The target is a cupin domain-containing protein from an unclassified Streptomyces.

Target sequence: MLSAEATAGLQAELLATGKIRNGLSITATGPTEITYRRVSLQPSGFTGWHYHPGPVAVVVKSGVLTRMFCDGSSEVSGPGESIIEPAGPEHVHAGCNRGDVPVVLYMVYFIPHGAEHAVATEVPPIWQPSGIPAPTGLETAA

Starting nanobody binder, numbered sequentially along the chain: DVQLQESGGGLVQAGGSLRLSCAASGSLSSMVSVGWWRQAPGKEREFVARITSEGRTNLADSVKGRFTISIDSAENTLALQMNRLKPEDTAVYYCFALRFGLYWGQGTQVTVSS

Structure prediction before any mutation:
Amino acid sequence: MLSAEATAGLQAELLATGKIRNGLSITATGPTEITYRRVSLQPSGFTGWHYHPGPVAVVVKSGVLTRMFCDGSSEVSGPGESIIEPAGPEHVHAGCNRGDVPVVLYMVYFIPHGAEHAVATEVPPIWQPSGIPAPTGLETAA
Amino acid sequence: DVQLQESGGGLVQAGGSLRLSCAASGSLSSMVSVGWWRQAPGKEREFVARITSEGRTNLADSVKGRFTISIDSAENTLALQMNRLKPEDTAVYYCFALRFGLYWGQGTQVTVSS
Repeated sequence: MLSAEATAGLQAELLATGKIRNGLSITATGPTEITYRRVSLQPSGFTGWHYHPGPVAVVVKSGVLTRMFCDGSSEVSGPGESIIEPAGPEHVHAGCNRGDVPVVLYMVYFIPHGAEHAVATEVPPIWQPSGIPAPTGLETAA
Repeated sequence: DVQLQESGGGLVQAGGSLRLSCAASGSLSSMVSVGWWRQAPGKEREFVARITSEGRTNLADSVKGRFTISIDSAENTLALQMNRLKPEDTAVYYCFALRFGLYWGQGTQVTVSS
């Protein structure tokens, strides 16, 4: 912490703090853009299905974020929790707000220079009403 | 293509335990996630549990505290330990692996008698 005299003319604003329980490793090779974004997701809001070309760190500032994955699972994250979203097209996911207040996220993107921050995809089959494939010899009721 | 084969199903009394296994033709640790869905007679398929390559687990509320999911990397097998089984757990259990799409096993029957 700098002394008051050494910090003359310094102003700082804390935007968000979050915790990660399982450690953190982020690797980027080559030219990379670092982008900060504050995102607000209204009640019943939905991000669309997408993946990121580079890793993204997310802090939940307020509200409760629900994220959905291609295996049909979901994860819930509340204020003070953090999320690392891995890069790549195998990590398609979507976010939604099932609560009654806005979800506010502080996001840091580590995206290859010139790439999009999010690449939209189709709805994964497991989340479509008739999209769950039947195992060999069985049919889903639809 | 990943080929998956379940084993370990059977008939068990309520309150008992079973351990399901899923053998894979490809490395389970290279998948985004691996896990289990189930389908009871006349019902829609239901998510049971998954584990990611980073070790994060997610279990359906109906099985939390009773089921445990794990990967044995040396044997390249996925396991579902099912304790305190209930008649409601009666279903065909399907192993899955996720990468760019979902790969499914053939299913193994679990029957819990009251």

Every structure and binding outcome described here is a computational prediction, not a measurement.

## Trial 1: R50G and L102A

With the starting nanobody as the baseline, do R50G in CDR2 and L102A in CDR3 tighten or loosen the modelled complex?

Prediction: They loosen it greatly. In the baseline, binder Arg50 hydrogen-bonds to target Ser73 and forms a salt bridge with target Glu75, while binder Leu102 lies against target Asp71 and Ile126. Glycine and alanine are probably too small to replace these contacts, but the variant cannot be placed reliably, and neither swap can be singled out.

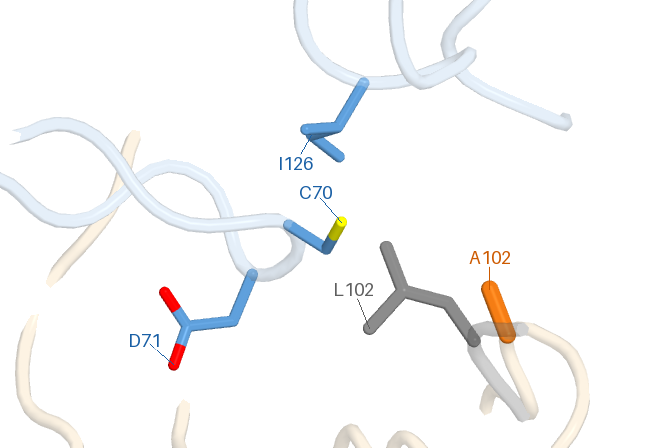
L102A is overlaid on the baseline pose near target Cys70, Asp71 and Ile126, with the old side chain gray, the new one orange and target residues blue. Dashes in these pictures mark polar contacts in a single prediction; the text follows the consensus of the predictions, so the two can differ.

## Trial 2: R56Y

True or false: relative to the baseline, R56Y in CDR2 is expected to favor binding.

Prediction: False; it would disfavor binding. Binder Arg56 forms a salt bridge with target Glu75, whereas the uncharged tyrosine rests against target Asn22. Binder Arg50 also loses its packing against target Ser73. The new contact apparently does not repay these losses.

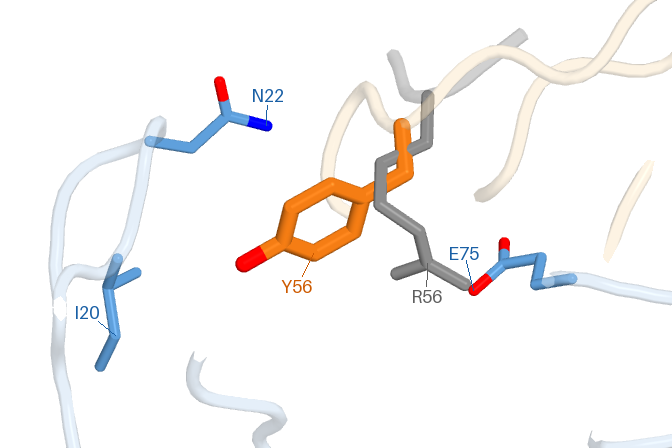
R56Y is shown with target Ile20, Asn22 and Glu75.

## Trial 3: L98P

Is L98P in CDR3 predicted to be affinity-enhancing, affinity-reducing or affinity-neutral?

Prediction: Strongly affinity-reducing. Binder Leu98 covers target Cys70 and Asp71, and the proline variant finds no convincing fit. Proline has less reach and restricts the backbone, so it may both remove packing and distort the loop.

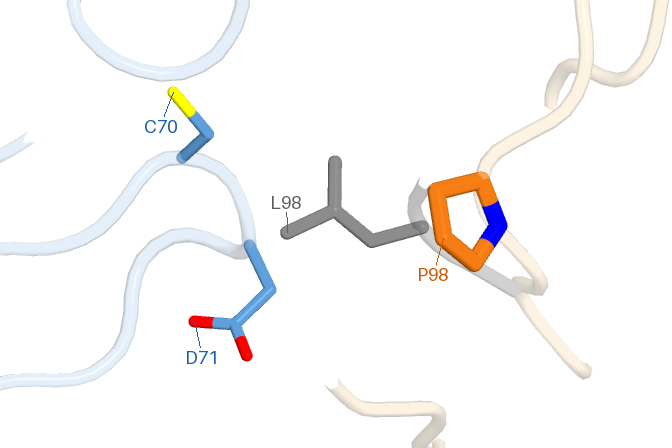
L98P is overlaid on the baseline pose beside target Cys70 and Asp71.

## Trial 4: V32F and L102M

In the model, do V32F in CDR1 and L102M in CDR3 tighten or loosen the complex?

Prediction: They loosen it greatly. Binder Val32 sits against target Glu90 and His91, and binder Leu102 against target Asp71 and Ile126. An aromatic ring may be too bulky for valine's place, but without a dependable structure, this pair alone cannot show which swap is responsible.

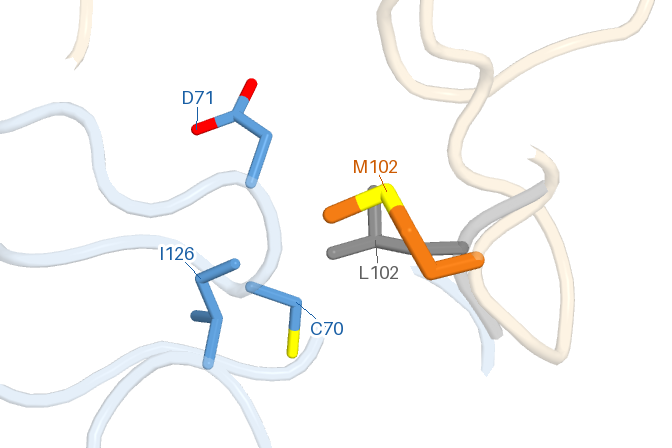
L102M is superimposed on the baseline pose near target Cys70, Asp71 and Ile126.

## Trial 5: N58R and L102R

True or false: N58R in CDR2 with L102R in CDR3 would favor binding in the model.

Prediction: False; they would strongly disfavor it. Binder Asn58 hydrogen-bonds to the backbone of target Ser74, and binder Leu102 offers a nonpolar surface to target Ile126. The variant's placement is uncertain, and a long, charged arginine could upset either site.

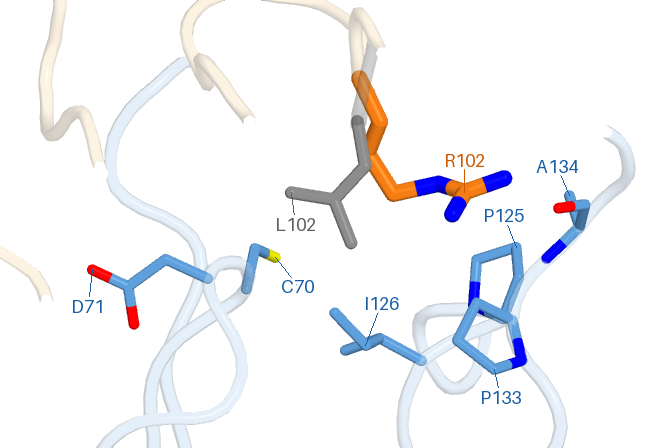
L102R appears with target residues including Asp71, Pro125, Ile126 and Pro133.

## Trial 6: V32L

How would you categorise the computed effect of V32L in CDR1: affinity-enhancing, affinity-reducing or affinity-neutral?

Prediction: Strongly affinity-reducing. Leucine is just one carbon larger than valine, yet no reliable complex emerges. The space beside target Glu90 and His91 may suit only a compact side chain, which also fits the result for the pair containing V32F.

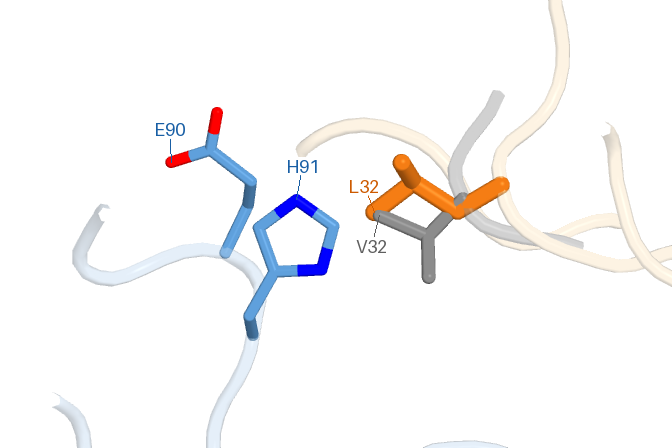
V32L is shown beside target Glu90 and His91.

## Trial 7: N58R

Does N58R alone, in CDR2, tighten or loosen the modelled complex?

Prediction: Neither; binding is about the same, and the swap is not kept. Binder Asn58's hydrogen bond to the target Ser74 backbone gives way to an arginine that only grazes target Ser74 and Glu75. That bond seems dispensable, and L102R becomes the likelier cause of the loss in trial 5.

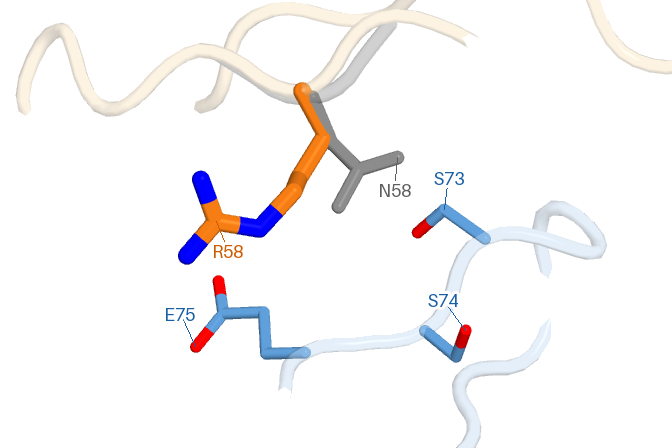
N58R is shown with target Ser73, Ser74 and Glu75.

## Trial 8: R50S and L102Y

True or false: R50S in CDR2 with L102Y in CDR3 is predicted to favor binding.

Prediction: False; they would strongly disfavor it. The model settles on no trustworthy arrangement. Serine cannot reproduce binder Arg50's salt bridge to target Glu75, and tyrosine may crowd leucine's place by target Asp71 and Ile126. Either swap, or both, could be responsible.

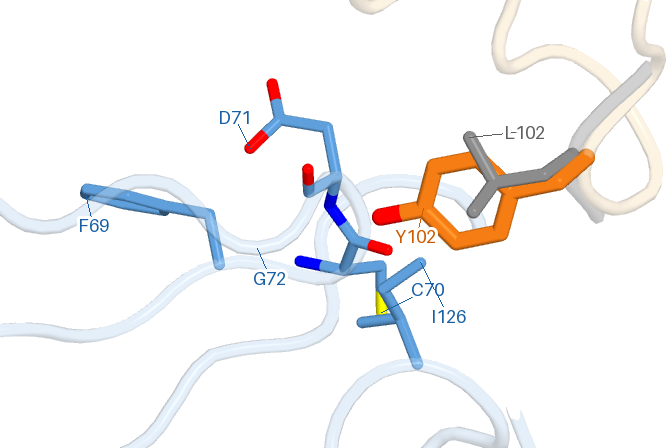
L102Y is overlaid on the baseline pose near target Phe69, Cys70, Asp71, Gly72 and Ile126.

## Trial 9: L102M

Is L102M alone, in CDR3, expected to enhance affinity, reduce it or leave it unchanged?

Prediction: It enhances affinity, and the variant becomes the baseline. Binder Leu102 touches target Asp71 and Ile126, while methionine keeps only the Asp71 contact here. Its flexible, unbranched chain may fit more comfortably, though the contacts do not explain the gain. The loss in trial 4 now points toward V32F.

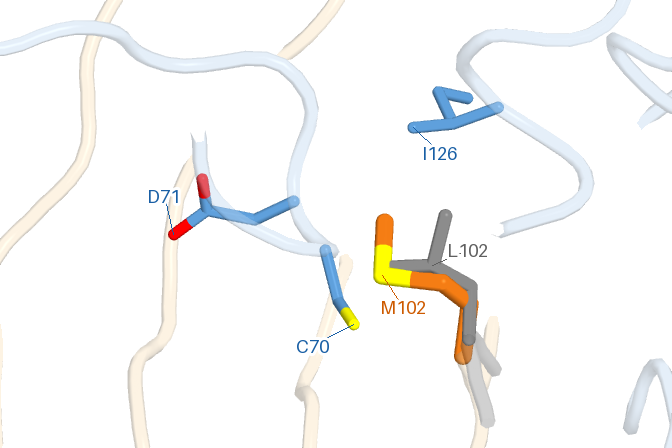
L102M is shown with target Cys70, Asp71 and Ile126.

## Trial 10: R50T and Y103N

Added to the L102M baseline, do R50T in CDR2 and Y103N in CDR3 tighten or loosen the modelled complex?

Prediction: They loosen it greatly, leaving no clear binding geometry. In this baseline, binder Arg50 forms salt bridges with target Asp71 and Glu75 and a hydrogen bond with target Ser73, while binder Tyr103 makes no lasting target contact. Losing the positive charge is a plausible cause, as with R50G and R50S, but each comes with a second swap that could also matter.

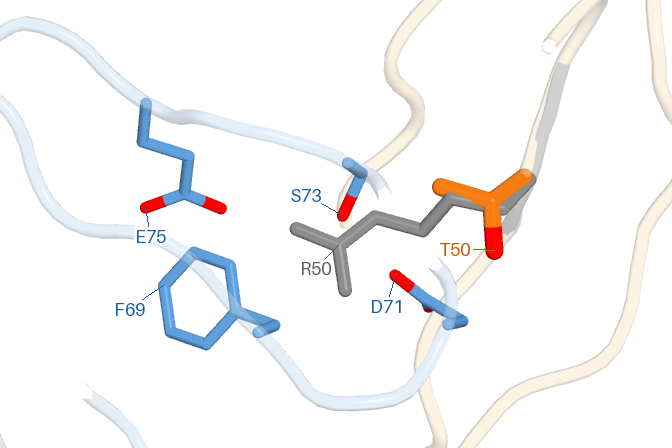
R50T is superimposed on the baseline pose near target Phe69, Asp71, Ser73 and Glu75.

## Trial 11: R99F

True or false: relative to the baseline, R99F in CDR3 would favor binding in the model.

Prediction: False; it would disfavor binding. Both side chains merely brush target Glu90, and in the variant binder Trp37 loses its contact with target Gly72. Arginine may offer a loose attraction to the glutamate or help shape the loop, but the local contacts leave the cause open.

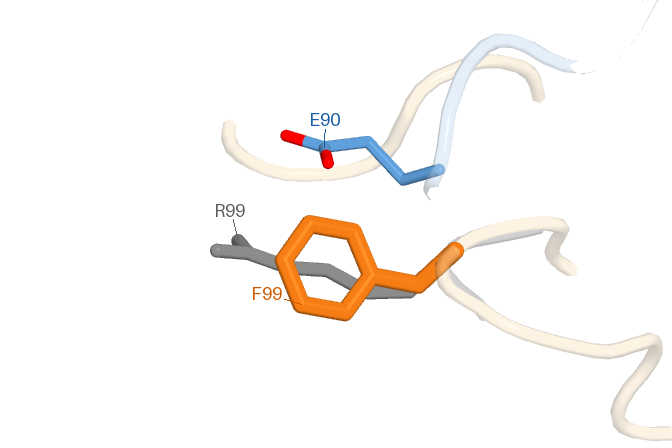
R99F is shown near target Glu90.

## Trial 12: F100W

Is F100W in CDR3 predicted to be affinity-enhancing, affinity-reducing or affinity-neutral?

Prediction: Strongly affinity-reducing. Binder Phe100 rests on Pro89 and Glu90 in a target loop, whereas the tryptophan variant cannot be positioned with confidence. Its double ring is probably too large for this spot.

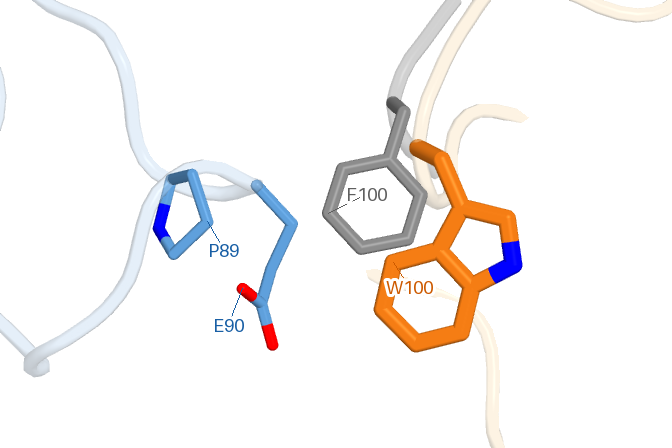
F100W appears beside target Pro89 and Glu90.

## Trial 13: F100L and G101D

In the model, do F100L and G101D, both in CDR3, tighten or loosen the complex?

Prediction: They tighten it, and both join L102M in the baseline. Binder Leu100 keeps phenylalanine's contacts with target Pro89 and Glu90, and binder position 101 has no persistent target contact before or after. The smaller leucine may fit better, or aspartate may limit the flexibility that glycine allows. Neither swap can take the credit alone.

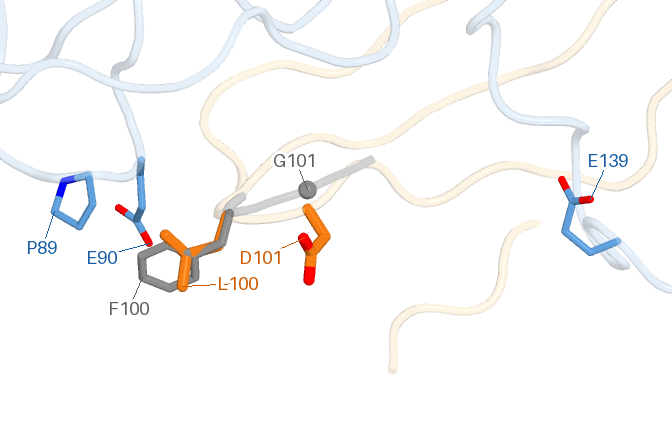
F100L and G101D are shown with target Pro89, Glu90 and Glu139.

## Trial 14: F96L

True or false: relative to the new baseline, F96L in CDR3 is expected to favor binding.

Prediction: False; it would strongly disfavor binding. Binder Phe96 presses against target Asp71, but leucine only skims target Asp71 and Ile126. Binder Phe47 also loses contact with target Gly72, and binder Met102 with target Asp71, although binder Trp104 gains contact with target Ile132. The ring appears to support packing beyond its own position.

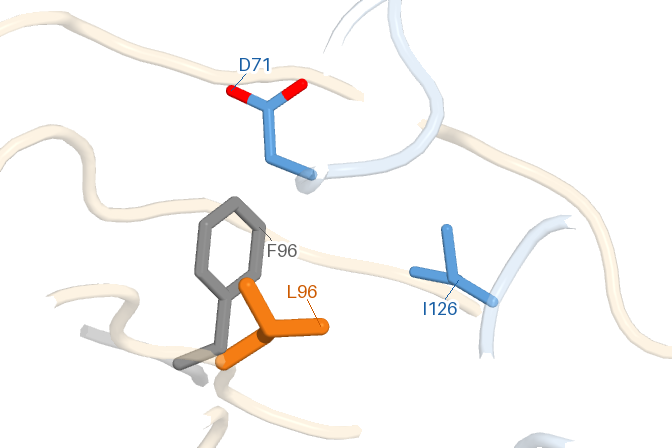
F96L is shown with target Asp71 and Ile126.

## Trial 15: F96W

How would you categorise the computed effect of F96W in CDR3: affinity-enhancing, affinity-reducing or affinity-neutral?

Prediction: Strongly affinity-reducing. No credible bound arrangement appears, so being aromatic is apparently not enough. Tryptophan may overfill the space against target Asp71 that leucine underfills.

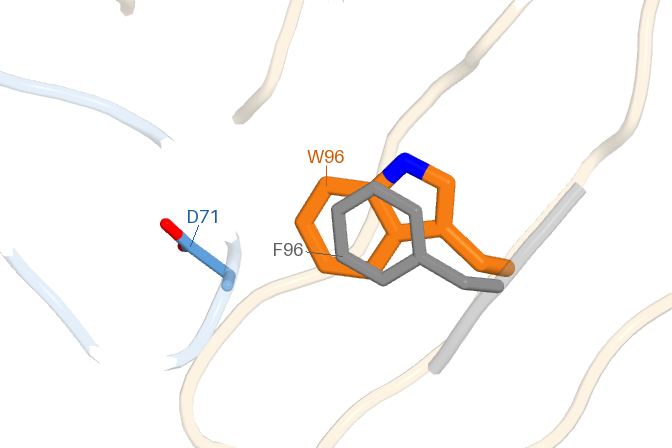
F96W appears beside target Asp71.

## Trial 16: F96K

Does F96K in CDR3 tighten or loosen the modelled complex?

Prediction: It loosens it greatly. Lysine might seem a natural partner for target Asp71, but the model finds no dependable placement. Together with the leucine and tryptophan results, this suggests that binder Phe96 contributes a size and flat shape that an opposite charge cannot replace.

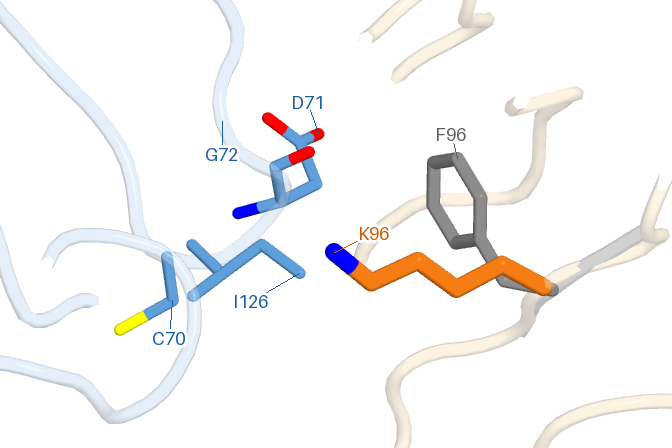
F96K is overlaid on the baseline pose near target Cys70, Asp71, Gly72 and Ile126.

## What the target wants

The best design carries F100L, G101D and L102M. It is predicted to bind better than the starting nanobody, with moderate confidence in the modelled interface.

Final sequence: DVQLQESGGGLVQAGGSLRLSCAASGSLSSMVSVGWWRQAPGKEREFVARITSEGRTNLADSVKGRFTISIDSAENTLALQMNRLKPEDTAVYYCFALRLDMYWGQGTQVTVSS

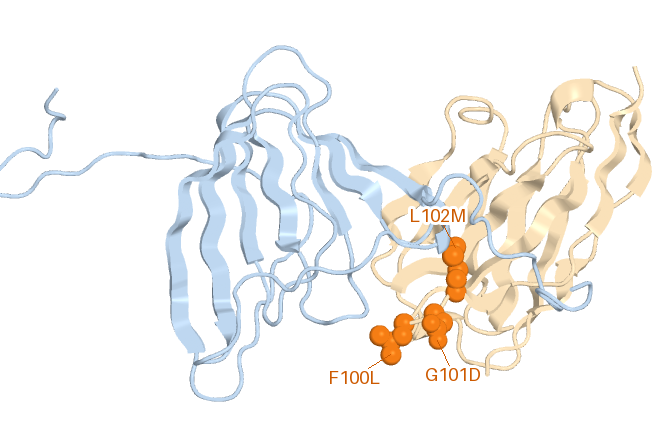
The whole final complex shows the target in pale blue and the binder in pale orange, with the F100L, G101D and L102M side chains as orange spheres.

The predictions favor a binder built around target Asp71. Binder Ser33 hydrogen-bonds to it, Trp37 bonds to its backbone and Arg50 pairs with its charge, while binder Phe96, Leu98 and Met102 pack around it. Positive side chains at binder positions 50 and 56 suit target Glu75, whereas binder position 58 accepts asparagine or arginine. The binder's framework contributes too, though no trial varies it: Phe47 covers target Gly72 and Ser73, and binder Trp37, Arg45 and Trp104 meet target Ile126, as does Met102 in the final model.

At the packing positions, the predictions favor nonpolar binder side chains of closely matched size: valine at 32, phenylalanine at 96, leucine at 98, methionine at 102, and leucine at 100 together with aspartate at 101. They argue against extra bulk at 32 or 100, proline at 98, leucine, tryptophan or lysine at 96, and the aromatic swaps R56Y and R99F. On the less direct evidence of paired swaps, they also favor keeping Arg50 and avoiding arginine at 102.